# A nanobody on the helices and strand of a plasmid stabilization protein

The surface in play combines two helical stretches, a short strand and nearby loops of a bacterial plasmid stabilization protein. It mixes hydrophobic side chains with charged ones, and a nanobody covers it mainly with its CDR3 loop.

Target sequence: MYKVFPHKKAVKYYESLDDKTARRINKAIDAISRNPLEGLHIKRLRGTHGGKYRYAVGDLRIVYRVNSEEKTVLIEAIGPRGDIYK

Starting nanobody: QVQLVESGGGVVQPGRSLRLSCAASGSNFKLLVMGWYRQAPGKQRELVASIDTGSGSTNYADSVKGRFTISRDNSKNTMYLQMNSLKPEDTAVYYCYANAEIKKGKKFSLEFHYWGQGTQVTVSS

The two are predicted to dock like this:
């Protein structure tokens, strides 16, 4: 399993969620920790976000980086799909 | 959210001692594990020592067993690394590490891992 590290802003957004959405994010983080590189909800990002991945949770996205050698994931942001790619 | 702040690094001669400290601060968290990693120039970050906050169980890298001791202040979210009989090979940036559960209300929590900023330890004759 991968160790998951959070950016400060990702934790702040998580803390603002209602319980139902927080449960869905918890399941998504667990899935990322088990296999961050591939899955139905996972896409590799391109362009200015090259080297990053996103995990889709309804209208929300989790944006993260992976270090496969160290088996770590950095959660850079959690937020609505329209706002997350700034 | 958790912030980790290290202190106690410095420059010392071989055979001397240093004590590193790490304070965890923030809100709505529970520490599960604390520990120390180090990274020498050109090397990967390696585990030095860890302590389970529930059981008190410790783990040490072979290279530091018998010389380094990790401990925790039960009344505070602070841990220490006592480093005795220091060698030039111990020269590295030492990072505080924590695994913490972030509380979301009564029903939900999420585990995250955290790094400190690092403190330099230099052992030279």

None of these binders has been made or assayed, so every structure and outcome is computed. Numbering runs sequentially along each chain, without an antibody scheme. Each round alters the best nanobody so far, the incumbent, and is compared with it. Changed residues lie in CDR3 unless noted.

## Where CDR3 meets helix and strand

Round 1: what happens with p.Lys104His and p.Leu110Asp?

Result: predicted affinity is far lower, and no reliable pose emerges. Binder Lys104 originally lies against target Tyr14, Glu15 and Leu17, hydrogen-bonding to the Leu17 backbone, while Leu110 touches target Tyr14, Asn26 and Ile29. Histidine has less reach, and aspartate brings charge to a largely hydrophobic site; either could be responsible.

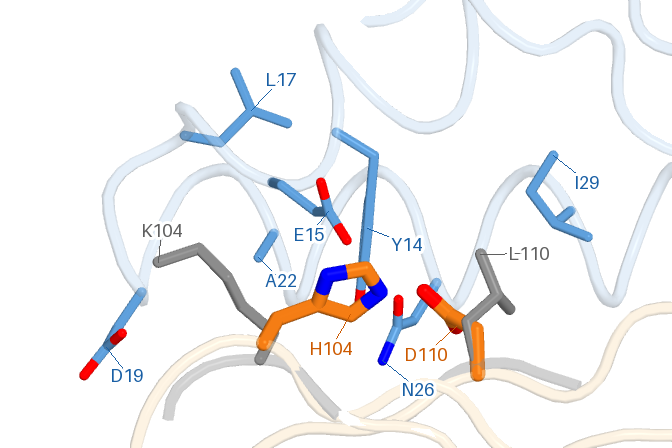
p.Lys104His and p.Leu110Asp overlaid on the earlier pose near target Tyr14, Leu17 and Ile29, with old side chains gray, new ones orange and target residues blue. These views use one predicted model apiece and draw its polar contacts as dashes; the text goes by what most predictions agree on, which may be fewer bonds.

Round 2: how do p.Phe112Ile and p.Tyr114Trp fare?

Result: the pair comes out far behind in the prediction, with its placement uncertain. Binder Phe112 covers target Val4, Pro6 and Val11, and Tyr114 also leans on Pro6. Isoleucine may underfill this hydrophobic patch, or tryptophan may crowd it.

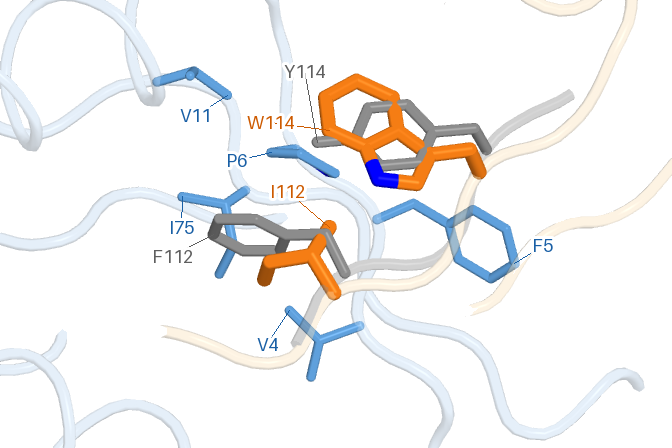
p.Phe112Ile and p.Tyr114Trp beside target Val4, Pro6 and Val11.

Round 3: what about p.Thr53Ile, in CDR2, with p.Phe108Asn and p.His113Gly?

Result: computed binding goes down. Binder position 53 makes no lasting contact either way. Phe108 rests on target Asp19 and Arg23; asparagine touches Ala22 and Arg23 and hydrogen-bonds to Asn26 and the Asp19 backbone. Binder Gly113 keeps the backbone hydrogen bond to target Val4 but loses histidine's packing on Lys3, Val4 and Phe5. That loss, or glycine's flexibility, may outweigh the new bonds.

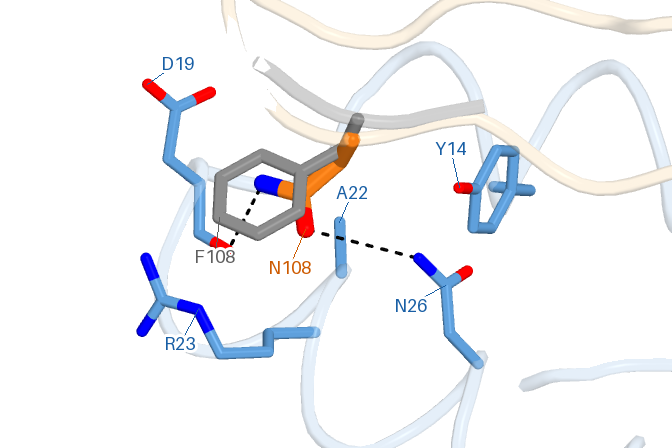
p.Phe108Asn among target Asp19, Ala22, Arg23 and Asn26.

Round 4: where do p.Ile102Ala, p.Phe108Gly and p.Phe112Ile lead?

Result: this variant is predicted to bind much worse and has no dependable pose. Binder Ile102 only grazes target Val11 and Glu15, but the two phenylalanines pack on the target. Shrinking all three probably removes too much hydrophobic surface.

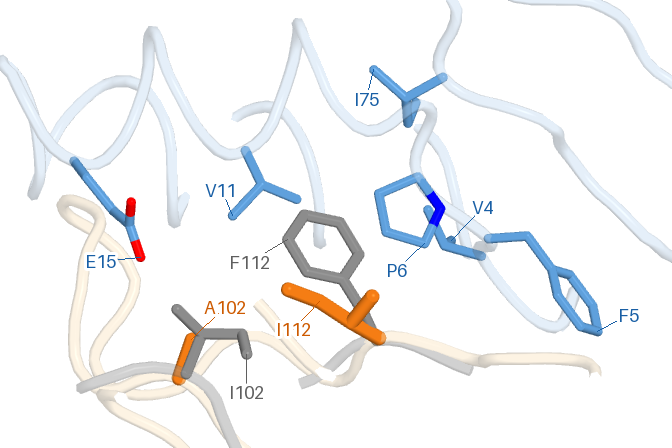
p.Phe112Ile and p.Ile102Ala overlaid on the earlier pose near target Val4, Pro6, Val11 and Glu15.

## The middle of CDR3 and the target strand

Round 5: does p.Lys103Phe make a difference?

Result: predicted affinity is higher, and the variant becomes the incumbent. Neither side chain holds a steady contact with the target, so the contacts leave the gain unexplained. An effect on the loop's shape or charge is possible.

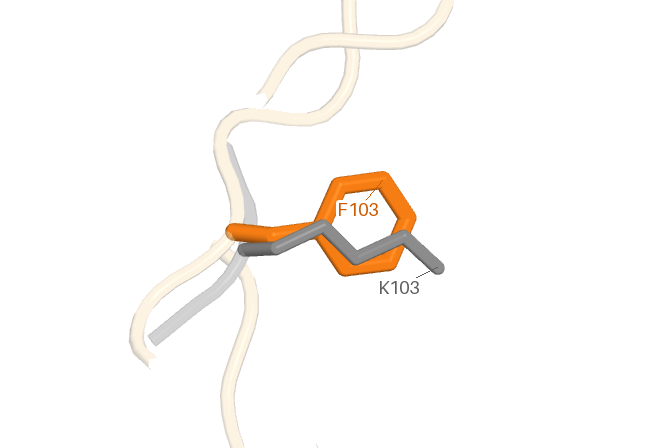
p.Lys103Phe, with no target residue near enough to draw.

Round 6: what follows from p.Phe108Ile with p.Phe112Tyr?

Result: computed binding drops sharply, and the pose is unresolved. Isoleucine replaces the ring against target Asp19 and Arg23, while tyrosine adds a hydroxyl at the Val4, Pro6 and Val11 patch. Burying that polar group could be costly, though this round cannot separate the changes.

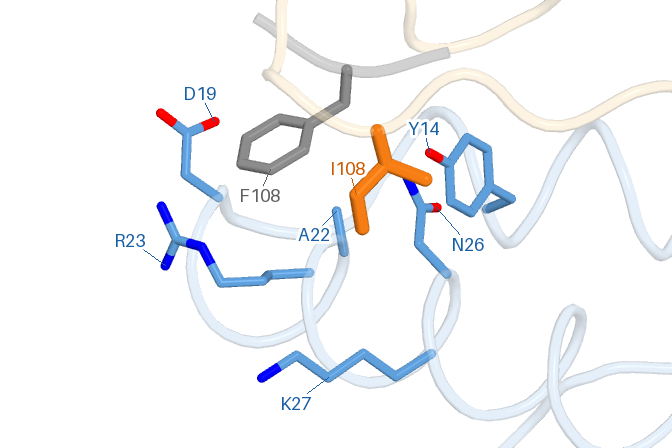
p.Phe108Ile overlaid on the earlier pose near target Asp19, Ala22 and Arg23.

Round 7: how does p.Phe108Ile do alongside p.Leu110Ile and p.His113Asp?

Result: the trio comes out ahead in the prediction and is carried forward. Binder Ile108 adds target Ala22 to its contacts, and Ile110 keeps leucine's partners. Asp113 preserves histidine's contacts and adds a hydrogen bond to the target's Val4 backbone, although binder Lys104 leaves target Tyr14. No single change can take the credit, but Ile108 is evidently tolerated here, which points to Tyr112 as the trouble in round 6.

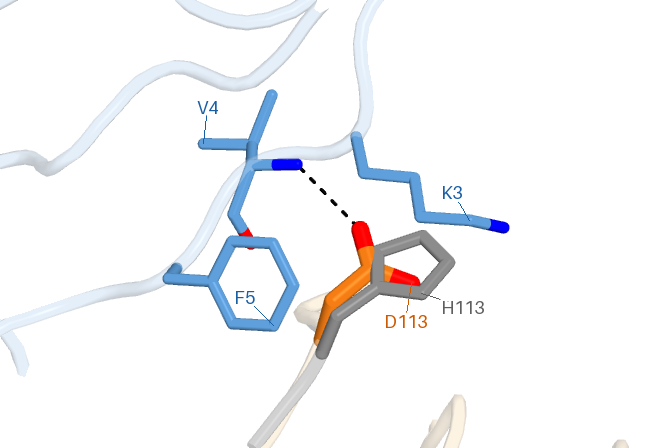
p.His113Asp beside target Lys3, Val4 and Phe5.

Round 8: what is the effect of p.Ile102Thr, p.Ile108Asp and p.Asp113Asn?

Result: they are predicted to destabilize the complex severely, leaving no trustworthy pose. Binder Asp108 would put a negative charge near target Asp19, a plausible repulsion. The more polar residue at 102 and the lost charge near target Lys3 may also matter.

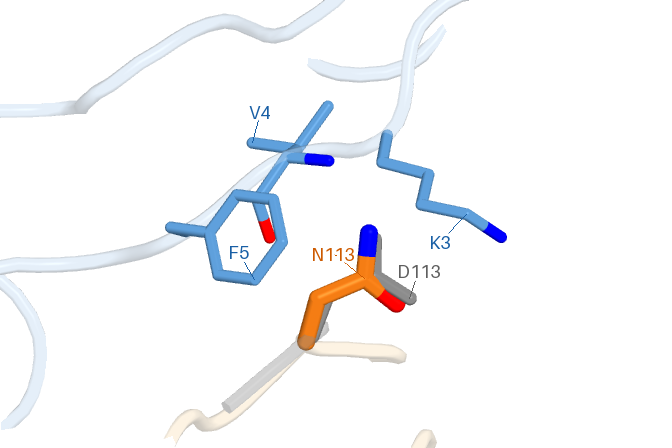
p.Asp113Asn overlaid on the earlier pose beside target Lys3, Val4 and Phe5.

Round 9: and two aromatic rings, p.Ile108Tyr and p.Asp113Phe?

Result: predicted affinity is much lower. Binder Tyr108 misses target Ala22, and Phe113 keeps the strand packing but lacks aspartate's extra hydrogen bond. Elsewhere, binder Gln44 and Tyr97 stop packing on target Glu69 and Lys3 respectively, and Lys104 trades Ala22 for Tyr14. The bulkier residues may shift how the nanobody sits.

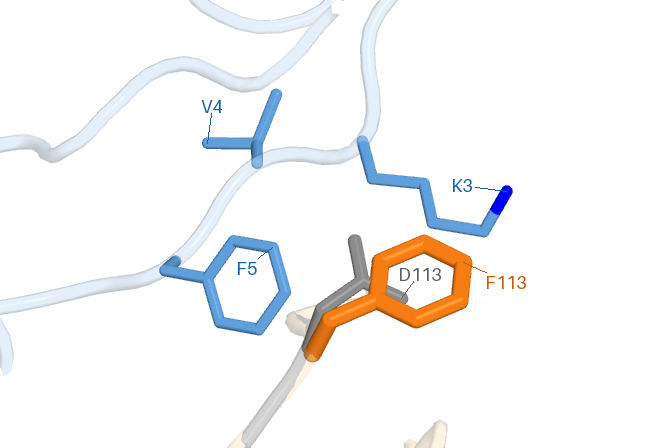
p.Asp113Phe against target Lys3, Val4 and Phe5.

## Around target Asn26 and Pro6

Round 10: what does p.Ser109Asp do?

Result: computed binding falls steeply, with no credible placement. Binder Ser109 hydrogen-bonds to target Asn26 through its backbone, which aspartate could also do in principle. The larger, charged side chain may therefore disturb the loop's shape or its approach.

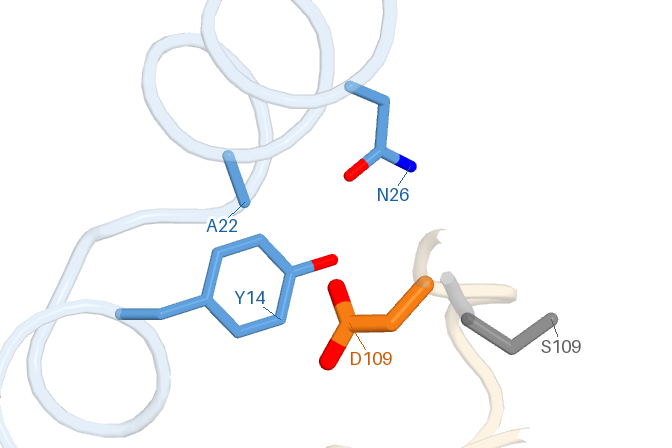
p.Ser109Asp overlaid on the earlier pose near target Tyr14, Ala22 and Asn26.

Round 11: how do p.Ile108Gln and p.Phe112Leu compare?

Result: they finish far behind in the prediction, without a settled pose. Glutamine brings a polar tip to the site by target Ala22 and Arg23. Leucine is hydrophobic but lacks the broad ring that spans target Val4, Pro6 and Val11.

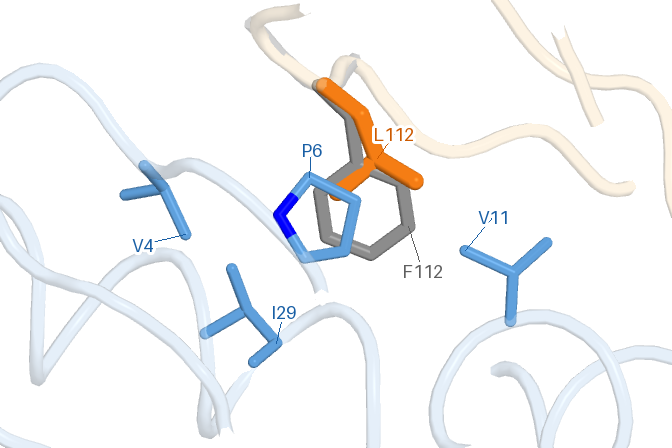
p.Phe112Leu overlaid on the earlier pose by target Val4, Pro6 and Val11.

Round 12: what comes of p.Ser109Tyr with p.Phe112Val?

Result: the variant is predicted to bind far worse, and its position is uncertain. Tyrosine adds bulk near target Asn26, while valine removes it from the Pro6 patch. Crowding at one site and a gap at the other are both plausible.

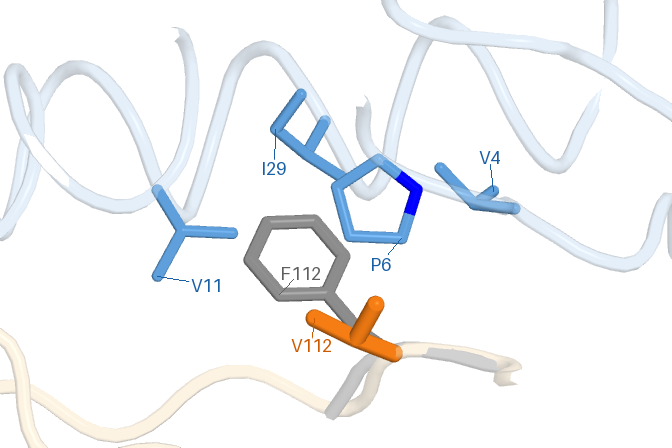
p.Phe112Val overlaid on the earlier pose by target Val4, Pro6, Val11 and Ile29.

Round 13: what about the conservative pair p.Ile108Leu and p.Asp113Glu?

Result: predicted affinity is lower. Binder Leu108 loses target Ala22, and Glu113 loses the extra hydrogen bond to the Val4 backbone. Binder Tyr97 also stops packing on target Lys3, while Lys104 regains Tyr14. Hydrophobicity and charge are preserved, so branching or length probably matters.

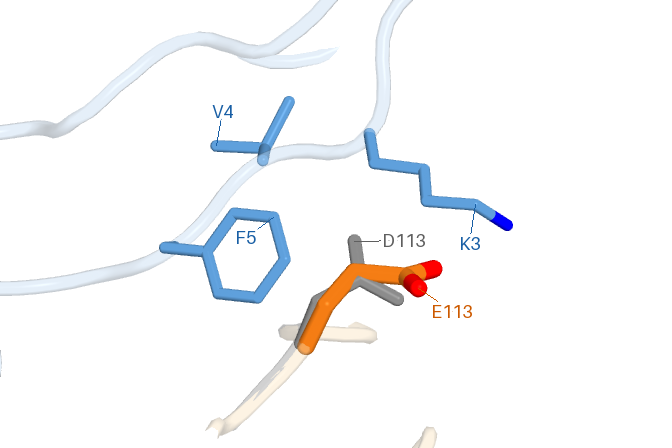
p.Asp113Glu beside target Lys3, Val4 and Phe5.

Round 14: how does the complex respond to p.Phe112Met and p.Tyr114Pro?

Result: computed binding goes down a long way, and no convincing pose is found. Both binder aromatic rings on target Pro6 are gone. Proline also restricts the backbone next to the hydrogen bond with target Val4, which may add to the cost.

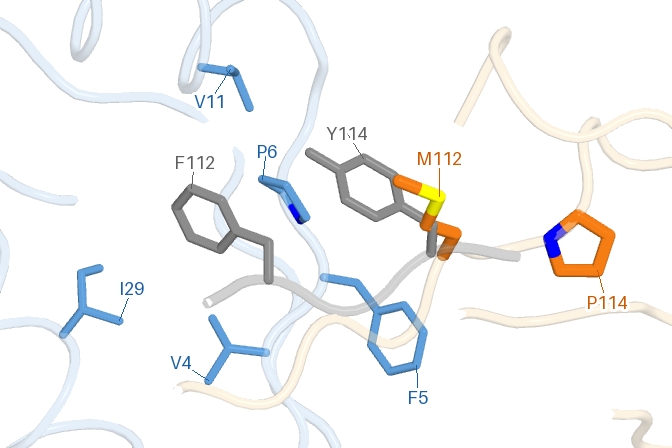
p.Phe112Met and p.Tyr114Pro overlaid on the earlier pose around target Val4, Phe5 and Pro6.

## The Asp19 side and the base of CDR3

Round 15: what do p.Lys104Arg and p.Phe112Leu bring?

Result: the pair is predicted to destabilize the complex greatly. In the incumbent, binder Lys104 forms a salt bridge with target Asp19. Arginine keeps it and extends the backbone hydrogen bonding from Leu17 to Glu15 and Asp18 as well. Binder Leu112, however, touches only target Pro6, giving up Val4 and Val11. The added polar contacts apparently cannot offset that lost packing, though arginine is never tried alone.

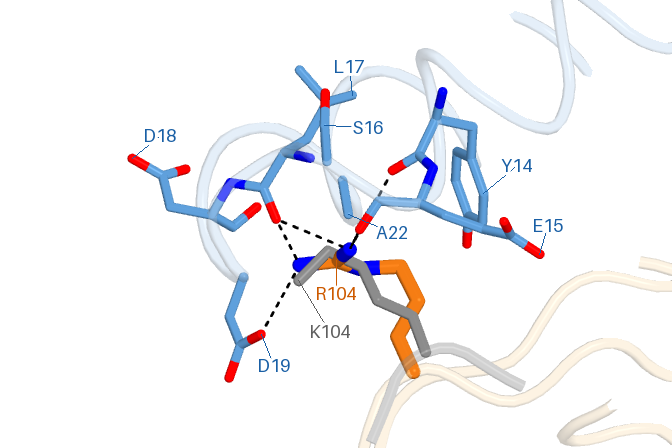
p.Lys104Arg near target Tyr14, Glu15, Leu17, Asp18 and Asp19.

Round 16: where do p.Tyr97Trp and p.Lys104Phe land?

Result: far behind in the prediction, with the pose in doubt. Binder Tyr97 hydrogen-bonds to target Lys3 and packs on Lys3 and Phe5; tryptophan is larger and has no hydroxyl. Phenylalanine at 104 cannot form the salt bridge to target Asp19. Either loss could contribute.

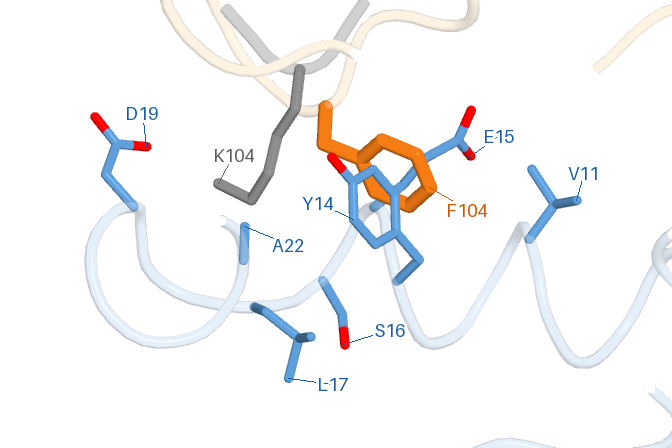
p.Lys104Phe overlaid on the earlier pose near target Tyr14, Leu17, Asp19 and Ala22.

Round 17: what happens when p.Phe112Tyr joins p.Asp113Phe?

Result: predicted affinity is far lower, and the placement is unreliable. A hydroxyl again enters the patch at target Pro6, and a ring replaces the carboxylate beside Val4. Each change has already appeared in a weaker variant, so both are suspect.

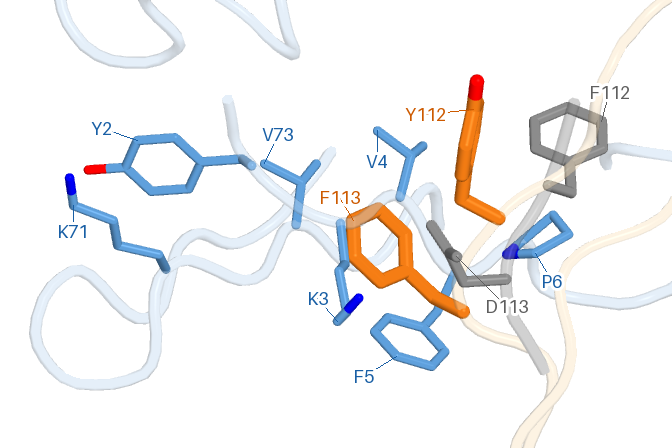
p.Asp113Phe and p.Phe112Tyr overlaid on the earlier pose along target Lys3, Val4, Phe5 and Pro6.

Round 18: does p.Asn99Ser matter?

Result: computed binding is essentially unchanged, and the incumbent stays. Neither residue has a stable target contact. Binder Gln44 loses its packing on target Glu69, with no evident cost.

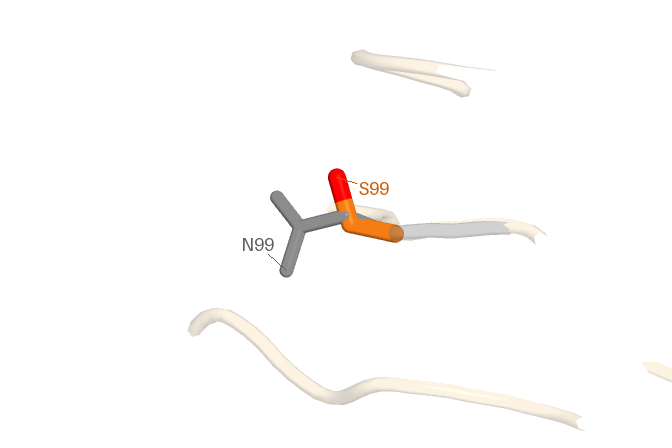
p.Asn99Ser, with no target residue close enough to show.

Round 19: what is the outcome of p.Gly105Asn with p.Asp113Ser?

Result: the variant is predicted to bind better and becomes the incumbent. Binder Asn105 hydrogen-bonds to target Asp19, where glycine made no steady contact. Ser113 retains the backbone bond to target Val4 and the packing on Phe5, but gives up aspartate's other contacts. The new bond may explain the gain, although the changes are not separated.

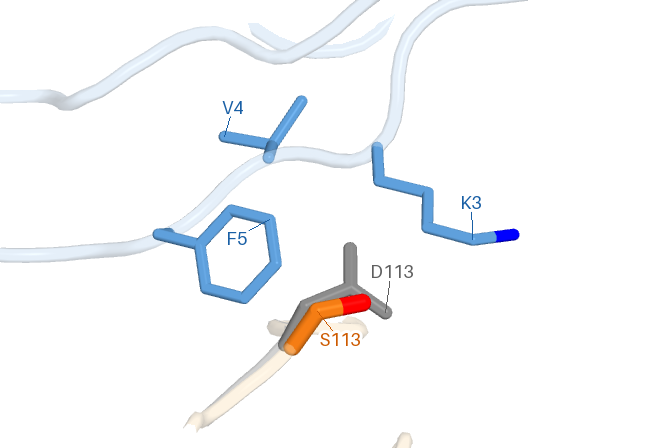
p.Asp113Ser beside target Lys3, Val4 and Phe5.

## The whole interface

The round 19 design is the best overall, with a confidently modelled interface and predicted affinity far above the start. It carries p.Lys103Phe, p.Gly105Asn, p.Phe108Ile, p.Leu110Ile and p.His113Ser.

Final nanobody: QVQLVESGGGVVQPGRSLRLSCAASGSNFKLLVMGWYRQAPGKQRELVASIDTGSGSTNYADSVKGRFTISRDNSKNTMYLQMNSLKPEDTAVYYCYANAEIFKNKKISIEFSYWGQGTQVTVSS

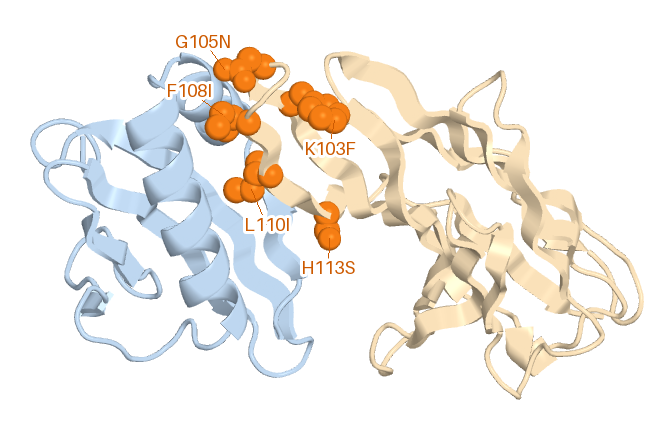
The final complex, with the target pale blue, the binder pale orange and side chains that differ from the start as orange spheres.

What does this target want? The predictions favor phenylalanine at binder 112, across target Val4, Pro6 and Val11. Every variant replacing it falls far behind, though always with another change present. Binder Tyr97, Tyr114 and Trp115 complete the aromatic cover of target Phe5 and Pro6. At binder 113, the predictions favor a backbone bond to target Val4 with a short polar side chain, serine or aspartate, although the variant containing asparagine fares badly.

On the helical side, they favor isoleucines at binder 108 and 110, against target Arg23 and against Tyr14 and Ile29 respectively. Serine suits binder 109, whose backbone meets target Asn26, while Lys104 and Asn105 supply a charge and a hydrogen bond for target Asp19. Phenylalanine at 103 helps in the prediction without a steady contact.

The predictions argue against aspartate at 109 and, less directly, against aspartate at 108 or 110, glycine or long and bulky side chains at 113, and trading hydrophobic packing for extra hydrogen bonds.